# Tuning a nanobody against a lamin tail domain-containing protein

The target is a lamin tail domain-containing protein from Halobacteriales.

Target sequence: MTNDQERVHPTTLVLDEIHENPADRDAHHLNEEFVAFENDGPLPLAIGGWTVADESGAEYRFPKGTSLEAGERLVLRSGSGTDTDSTLYWSASEPVWANPGDTVVVRDAEGRVRIRESYNE

Starting nanobody, numbered sequentially along the chain: QVQLQESGGGLVQAGGSLRLSCAASGTISSINKMGWYRQAPGKERELVASILSSGIINYADSVKGRFTISRDNAKNTVYLQMNSLKPEDTAVYYCAVRLERSTPYTYGKVYWGQGTQVTVSS

Computed backbone of the complex, before any changes:
């Protein structure tokens, strides 16, 4: 079994902020849960077709054409809404990011890991 | 490892100015991002301004034209000049830094300050 897709491959996409699961669980409060990404490199970064997942395997796929200019920040909220240039919506039916801790895994369009970050809360 | 010391908060009248400072000390390799966040009671913490080591700057829309972020890399210090302050700028302001990644298997660790209160009275 090759581990090439499971190795962390270099990228300028960084995990900037995690706001995990709030106390209330209805759909209006799911949007208080989010992860924020940033492109910390000097060039635009195309991320269409990249995926974001947690340890349980819940998966979000960035829409075709998604890109981040140098220094640009993008928020992925867990609940529902209308996507903008700076905020995307997972449309999950329940919380994604566990309060005691979880691992954020981002894969590129070829399935290679670009981010693997764990947090403890 | 890394300690952040904020200063410059306080009480100011609307239309006034404050300058926040945050110095990073301790065992520091390289700092990629330095930034200021704020949280008002009952509200979500929000990005106010950030500056990358490349010089790229971001501001929240609500502060553009009024606030200016800058950094002094030799002192590992970030500043926030806040002009034309409004009561809605009242919040606890937090300094945060994100270190450069040293390997592809780690992310740049983020450190947070304790916060400094800014109160803008009418």
């Amino acid at each position: 079994m090759t581990n090439d897709q499971e190795r962390v491959h270099p990228t300028t996409l960084v995990l900037d902020e995690i706001h995990e699961n709030p106390a209330d669980r209805d759909a209006h409060h799911l949007n208080e849960e989010f992860v924020a990404f940033e492109n910390d490199g000097p060039l635009p970064l195309a991320i269409g077709g990249w995926t974001v997942a947690d340890e349980s395997g819940a998966e979000y796929r960035f829409p075709k054409g998604t890109s981040l200019e140098a220094g640009e920040r993008l928020v992925l909220r867990s609940g529902s809404g209308t996507d903008t240039d700076s905020t995307l919506y997972w449309s999950a039916s329940e919380p994604v990011w566990a309060n005691p801790g979880d691992t954020v895994v981002v894969r590129d369009a070829e399935g290679r890991v670009r981010i693997r970050e764990s947090y403890n809360e | 490892q890394v300690q952040l010391q904020e200063s410059g908060g306080g009480l100011v009248q609307a239309g006034g100015s404050l300058r926040l400072s945050c110095a990073a000390s301790g065992t520091i390799s390289s700092i990629n991002k330095m930034g200021w966040y704020r949280q008002a009671p009952g509200k979500e913490r929000e990005l106010v301004a950030s500056i990358l080591s490349s010089g790229i700057i971001n501001y929240a829309d609500s502060v553009k034209g009024r606030f200016t972020i800058s950094r002094d890399n030799a002192k590992n210090t970030v500043y926030l000049q806040m002009n034309s302050l409004k009561p809605e700028d009242t919040a606890v302001y937090y300094c945060a830094v994100r270190l450069e990644r040293s390997t592809p298997y780690t992310y740049g660790k983020v450190y947070w300050g304790q916060g400094t209160q800014v109160t803008v009275s009418s």

Every structure and binding change described here is a computational prediction, not an experimental observation.

## 1. N32R + L52F + R98E

Could N32R + L52F + R98E cost the binder some of its grip on the target? Yes, the predicted grip loosens, and the starting design remains the parent, the best design so far.

In the parent, binder R98 in CDR3 forms salt bridges with target D16 and E38, while binder N32 and L52 only graze the surface. The variant has no reliable bound pose. A glutamate facing those acids probably repels them, though the other changes may share the blame.

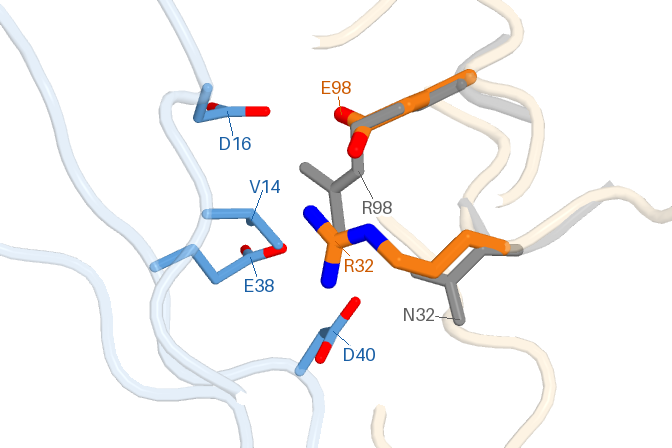
R98E and N32R laid onto the parent's pose, with old side chains gray, new ones orange, and target V14, D16, E38 and D40 blue. Throughout, dashed lines are the polar contacts of just the one model drawn; the discussion ignores those that don't recur across predictions.

## 2. N32R + K33D + P104V

Is there any binding benefit from N32R + K33D + P104V? None, the combination is a predicted liability.

Binder K33 in CDR1 also pairs with target D16 and E38, whereas binder N32 just brushes target D40 and binder P104 has no lasting contact. The variant cannot be placed with confidence. Reversing a positive charge beside the acidic patch is again the likeliest culprit, although it is not tested alone.

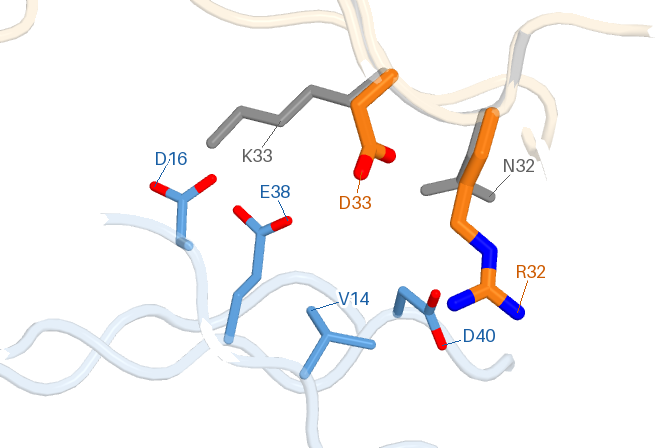
K33D and N32R laid onto the parent's pose, near target D16, E38 and D40.

## 3. L52S + I56V + Y107D

Is L52S + I56V + Y107D likely to make the binder stickier toward the target? No, likely less sticky, so the parent stays.

In the parent's CDR2, L52 skims the target and I56 rests on target A70 and G71. In CDR3, Y107 lies against target E117 and hydrogen-bonds to it through the binder backbone. No convincing pose emerges for the variant. The smaller CDR2 side chains may give up packing, and the aspartate may be repelled by E117.

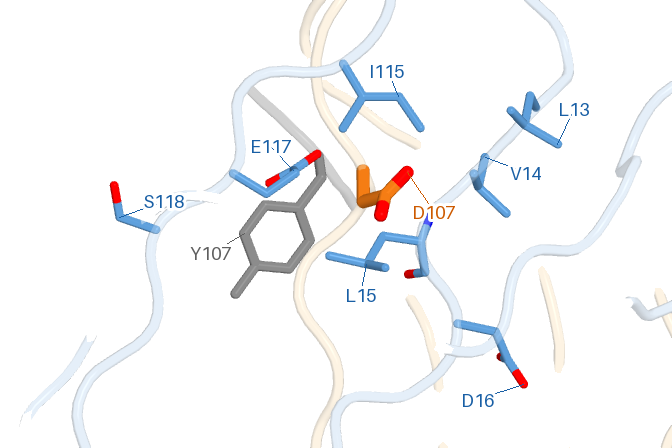
Y107D laid onto the parent's pose, near target V14, L15, D16 and E117.

## 4. Y107N

I need a binder at least as good as the parent, so does Y107N clear that bar? Yes, it is predicted to surpass it, and it becomes the parent.

Asparagine keeps the packing and backbone hydrogen bond with target E117. It also settles against target V14 and L15 and hydrogen-bonds to the L15 backbone. A compact, neutral amide seems to fit against this strand better than the bulky ring does.

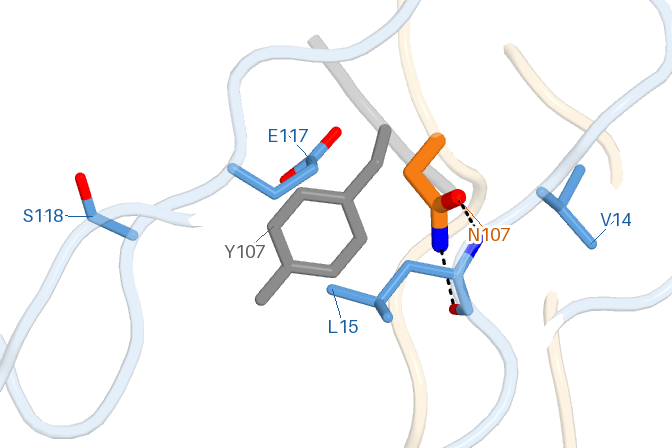
Y107N with target V14, L15, E117 and S118.

## 5. L52F + R98S + P104Y

Could L52F + R98S + P104Y weaken the binder's hold? Yes, the modelled hold loosens sharply.

The parent's R98 lies on target V14 and bridges to D16 and E38. Its P104 rests on target P10, and its L52 makes only glancing contact. The variant finds no dependable pose. Serine has neither arginine's reach nor its charge, a plausible cause, though the new aromatic rings could also crowd the interface.

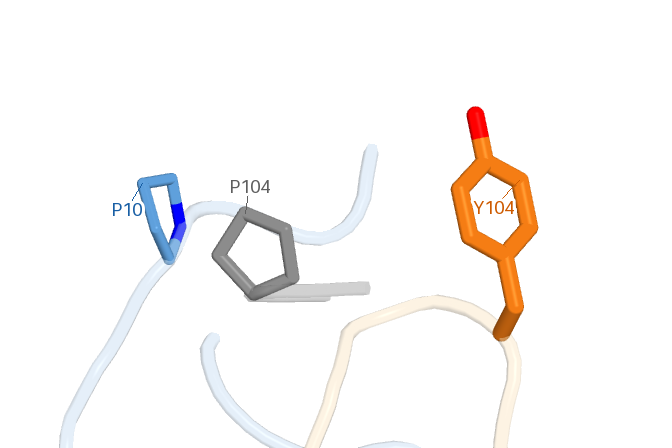
P104Y laid onto the parent's pose, beside target P10.

## 6. Y105W + N107M + V110S

Does binding gain anything from Y105W + N107M + V110S? Yes, there is a large predicted benefit, and these CDR3 changes all carry forward.

Binder M107 gives up asparagine's contact with target V14 and its hydrogen bond to L15. It still sits against L15 and E117, keeps the backbone bond to E117, and now reaches target I18. Binder W105 leaves target V8 and P10, where the tyrosine rested, and merely brushes R116. Position 110 hardly meets target D16 before or after.

Elsewhere, binder L52 and N58 gain packing on target D40 and G71, respectively, while binder Y37 and R101 lose hydrogen bonds to target D16 and T11. A flexible, nonpolar methionine against L15 and I18 is an appealing explanation, but the credit belongs to the set.

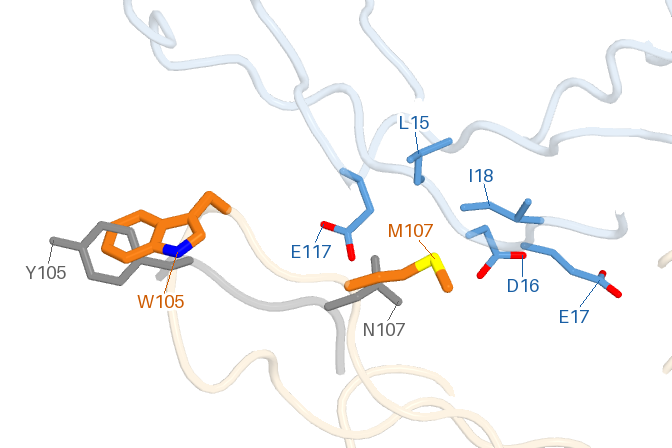
N107M and Y105W, with the old binder laid onto the new pose, near target L15, E17, I18 and E117.

## 7. S110Y

Should we expect a stickier binder from S110Y? Yes, likely stickier, and this variant takes over as parent.

Serine scarcely reaches target D16, but tyrosine packs against it and forms a hydrogen bond, apparently spanning a gap. The rest of CDR3 adjusts too. Binder R101 gains packing and a salt bridge with target E117 as M107 lets go of that residue, and binder W105 forms a backbone-to-backbone hydrogen bond with target S118.

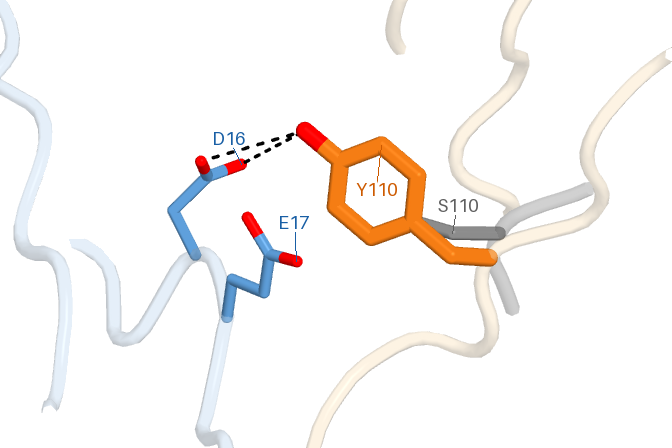
S110Y with target D16 and E17.

## 8. N58L + R101A + Y110N

Does N58L + R101A + Y110N at least match the parent? No, its predicted binding falls far short.

Each change removes an interaction. In CDR2, leucine cannot make N58's hydrogen bond to the backbone of target G71. Alanine drops R101's salt bridge with target E117, and asparagine at 110 only grazes target D16. Binder W105 and M107 also lose their backbone bonds to target S118. New contacts, including a hydrogen bond from binder N32 to target D40, evidently do not compensate, and no single change can be assigned the loss.

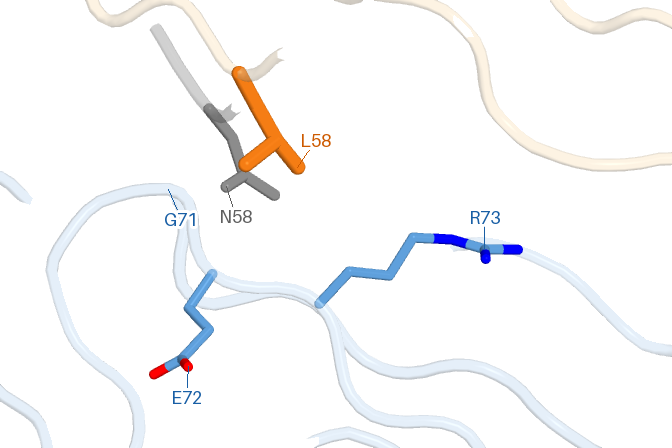
N58L with target G71, E72 and R73.

## 9. Y110F

Might Y110F cost the binder some grip? Yes, the computed grip becomes much weaker.

Phenylalanine keeps the ring that lies against target D16 but lacks the hydroxyl, and the variant has no trustworthy pose. Because that group is the only difference, the hydrogen bond to D16 looks central to what tyrosine offers.

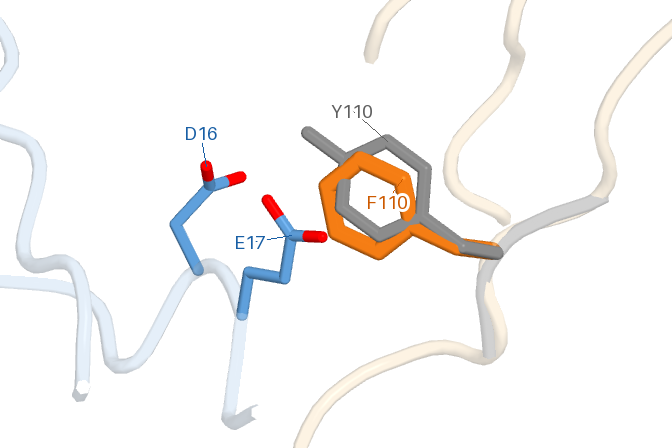
Y110F laid onto the parent's pose, beside target D16 and E17.

## 10. R98L

Any binding benefit from R98L? None, it is predicted to be a serious liability.

In this parent, binder R98 forms salt bridges with target D16, E38 and D40. Leucine cannot pair with acids, and the variant does not settle into a clear pose. This isolated change supports the suspicion from variants 1 and 5 that the patch needs arginine's positive charge.

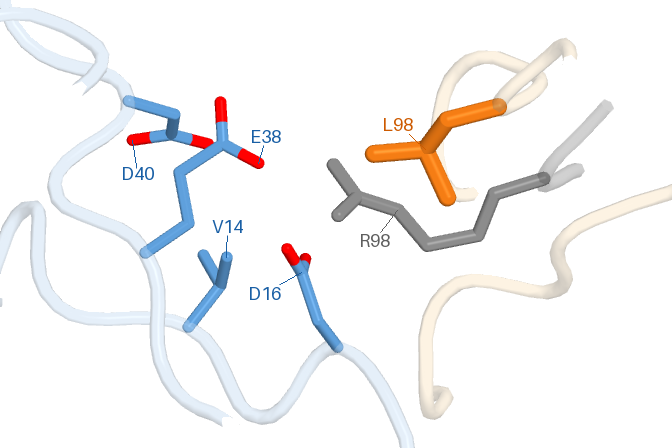
R98L with target V14, D16, E38 and D40.

## 11. N58D

Is N58D likely to help the binder stick? No, it is likely far less sticky.

Binder N58 nestles against target G71 and hydrogen-bonds to its backbone. Aspartate is almost the same shape, yet the variant cannot be positioned reliably. The site probably needs the amide's hydrogen-bond donor, and an extra negative charge may also be unwelcome on this acidic face.

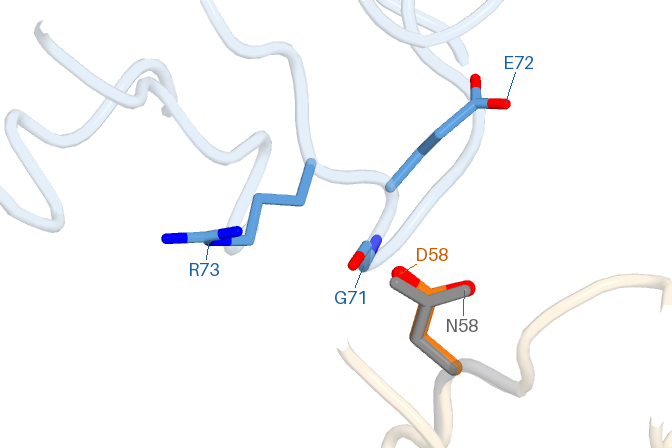
N58D laid onto the parent's pose, near target G71, E72 and R73.

## 12. R98Y

With the parent as the bar, does R98Y clear it? No, modelled binding misses by a wide margin.

Tyrosine is large and can donate a hydrogen bond, but it cannot replace arginine's salt bridges to target D16, E38 and D40. The bound pose is again uncertain. Size and polarity without positive charge appear insufficient here.

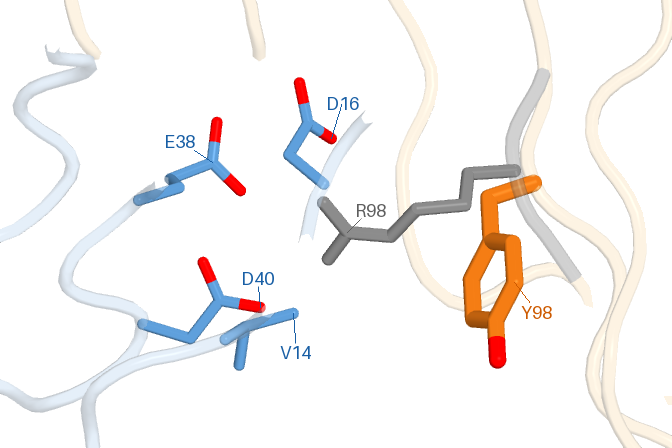
R98Y laid onto the parent's pose, near target D16, E38 and D40.

## 13. Y110K

Could Y110K loosen the binder's grip? Yes, the predicted grip slackens greatly.

Locally the swap looks reasonable, since lysine makes a salt bridge with target D16 and hydrogen-bonds to its backbone. But the ring's packing is gone, binder R101 leaves target E117 for D40, and binder R98 loses its own bridge to D40. These losses may outweigh the gains, so a new salt bridge has to be judged along with the rearrangement around it.

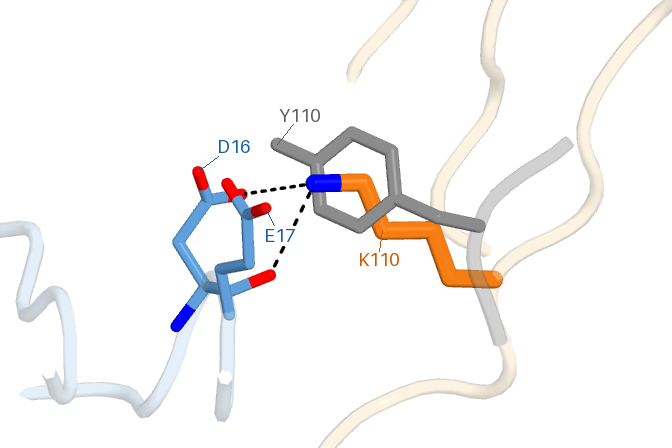
Y110K with target D16 and E17.

## 14. S50G + I57M + Y110I

Does S50G + I57M + Y110I bring any binding benefit? No, it is a computed liability.

Isoleucine cannot reproduce tyrosine's hydrogen bond and only brushes target D16. In CDR2, binder position 50 loses a faint contact with target E38, and position 57 has no stable contact either way. Binder I56 slips off target G41 and P42, and binder N58 loses its packing on target G71. Either loop could account for the decline, which comes despite new contacts from binder Y37 and R101.

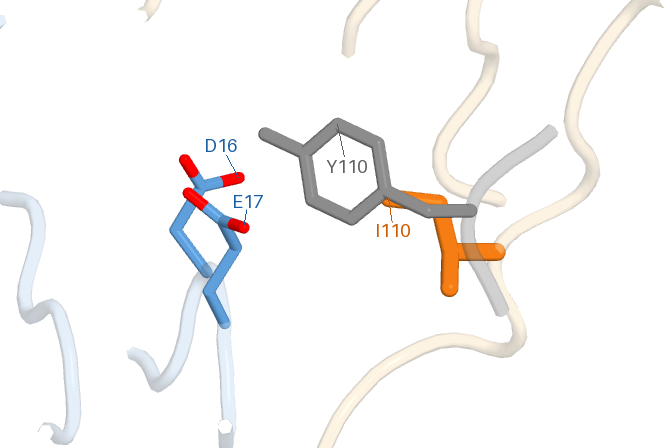
Y110I with target D16 and E17.

## 15. M107Y

Is M107Y likely to make the binder stickier? No, likely much less sticky.

The parent's M107 fits against target L15, E17, I18 and Y119, and its backbone pairs with that of S118. The restored tyrosine contacts only L15 and E117, and binder W105 loses its backbone bond to S118 as well. A rigid ring seems to keep the loop from lying along this strand, consistent with the gain from replacing it in variant 4.

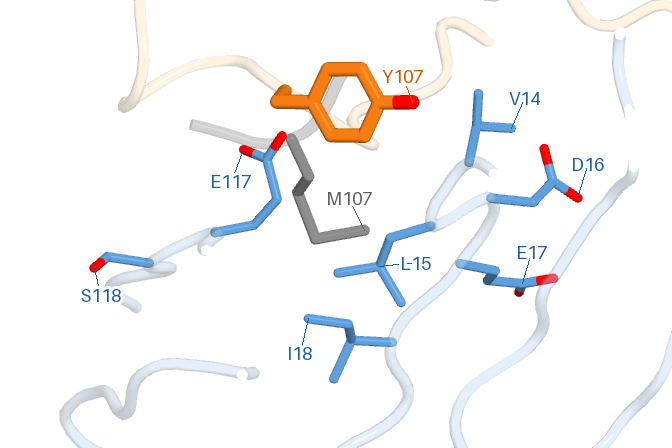
M107Y with target L15, E17, I18, E117 and S118.

## The best design and what the target wants

The best design is variant 7, which carries Y105W + Y107M + V110Y relative to the start. It is predicted to bind far better than the starting nanobody, with a confidently modelled interface.

Final sequence: QVQLQESGGGLVQAGGSLRLSCAASGTISSINKMGWYRQAPGKERELVASILSSGIINYADSVKGRFTISRDNAKNTVYLQMNSLKPEDTAVYYCAVRLERSTPWTMGKYYWGQGTQVTVSS

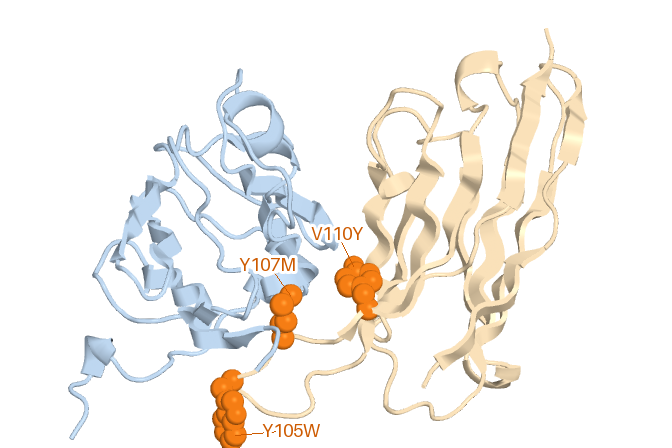
The final complex, with the target pale blue, the binder pale orange, and side chains that differ from the start as orange spheres.

The predictions favor positive charge facing the target's acidic patch of D16, E38 and D40. Binder R98 is the clearest case, with K33 alongside it. Binder R101, R45 and E44 add salt bridges to target E117, E17 and R77, respectively, though none is tested alone.

In CDR3, they favor a flexible, nonpolar methionine at 107 against target L15, I18 and Y119, with the backbones of binder 105 and 107 bonded to target S118. At 110 they favor tyrosine, which offers target D16 both a ring and a hydroxyl. In CDR2, they favor the neutral amide of N58 at target G71, while binder L52 and I56 supply packing on the target's loops.

The changes to avoid, according to these predictions, are removing the charge at binder position 98, introducing acids near the target's acidic residues or at 58, returning tyrosine to 107, and trading Y110 for a side chain that offers only a ring or only a charge.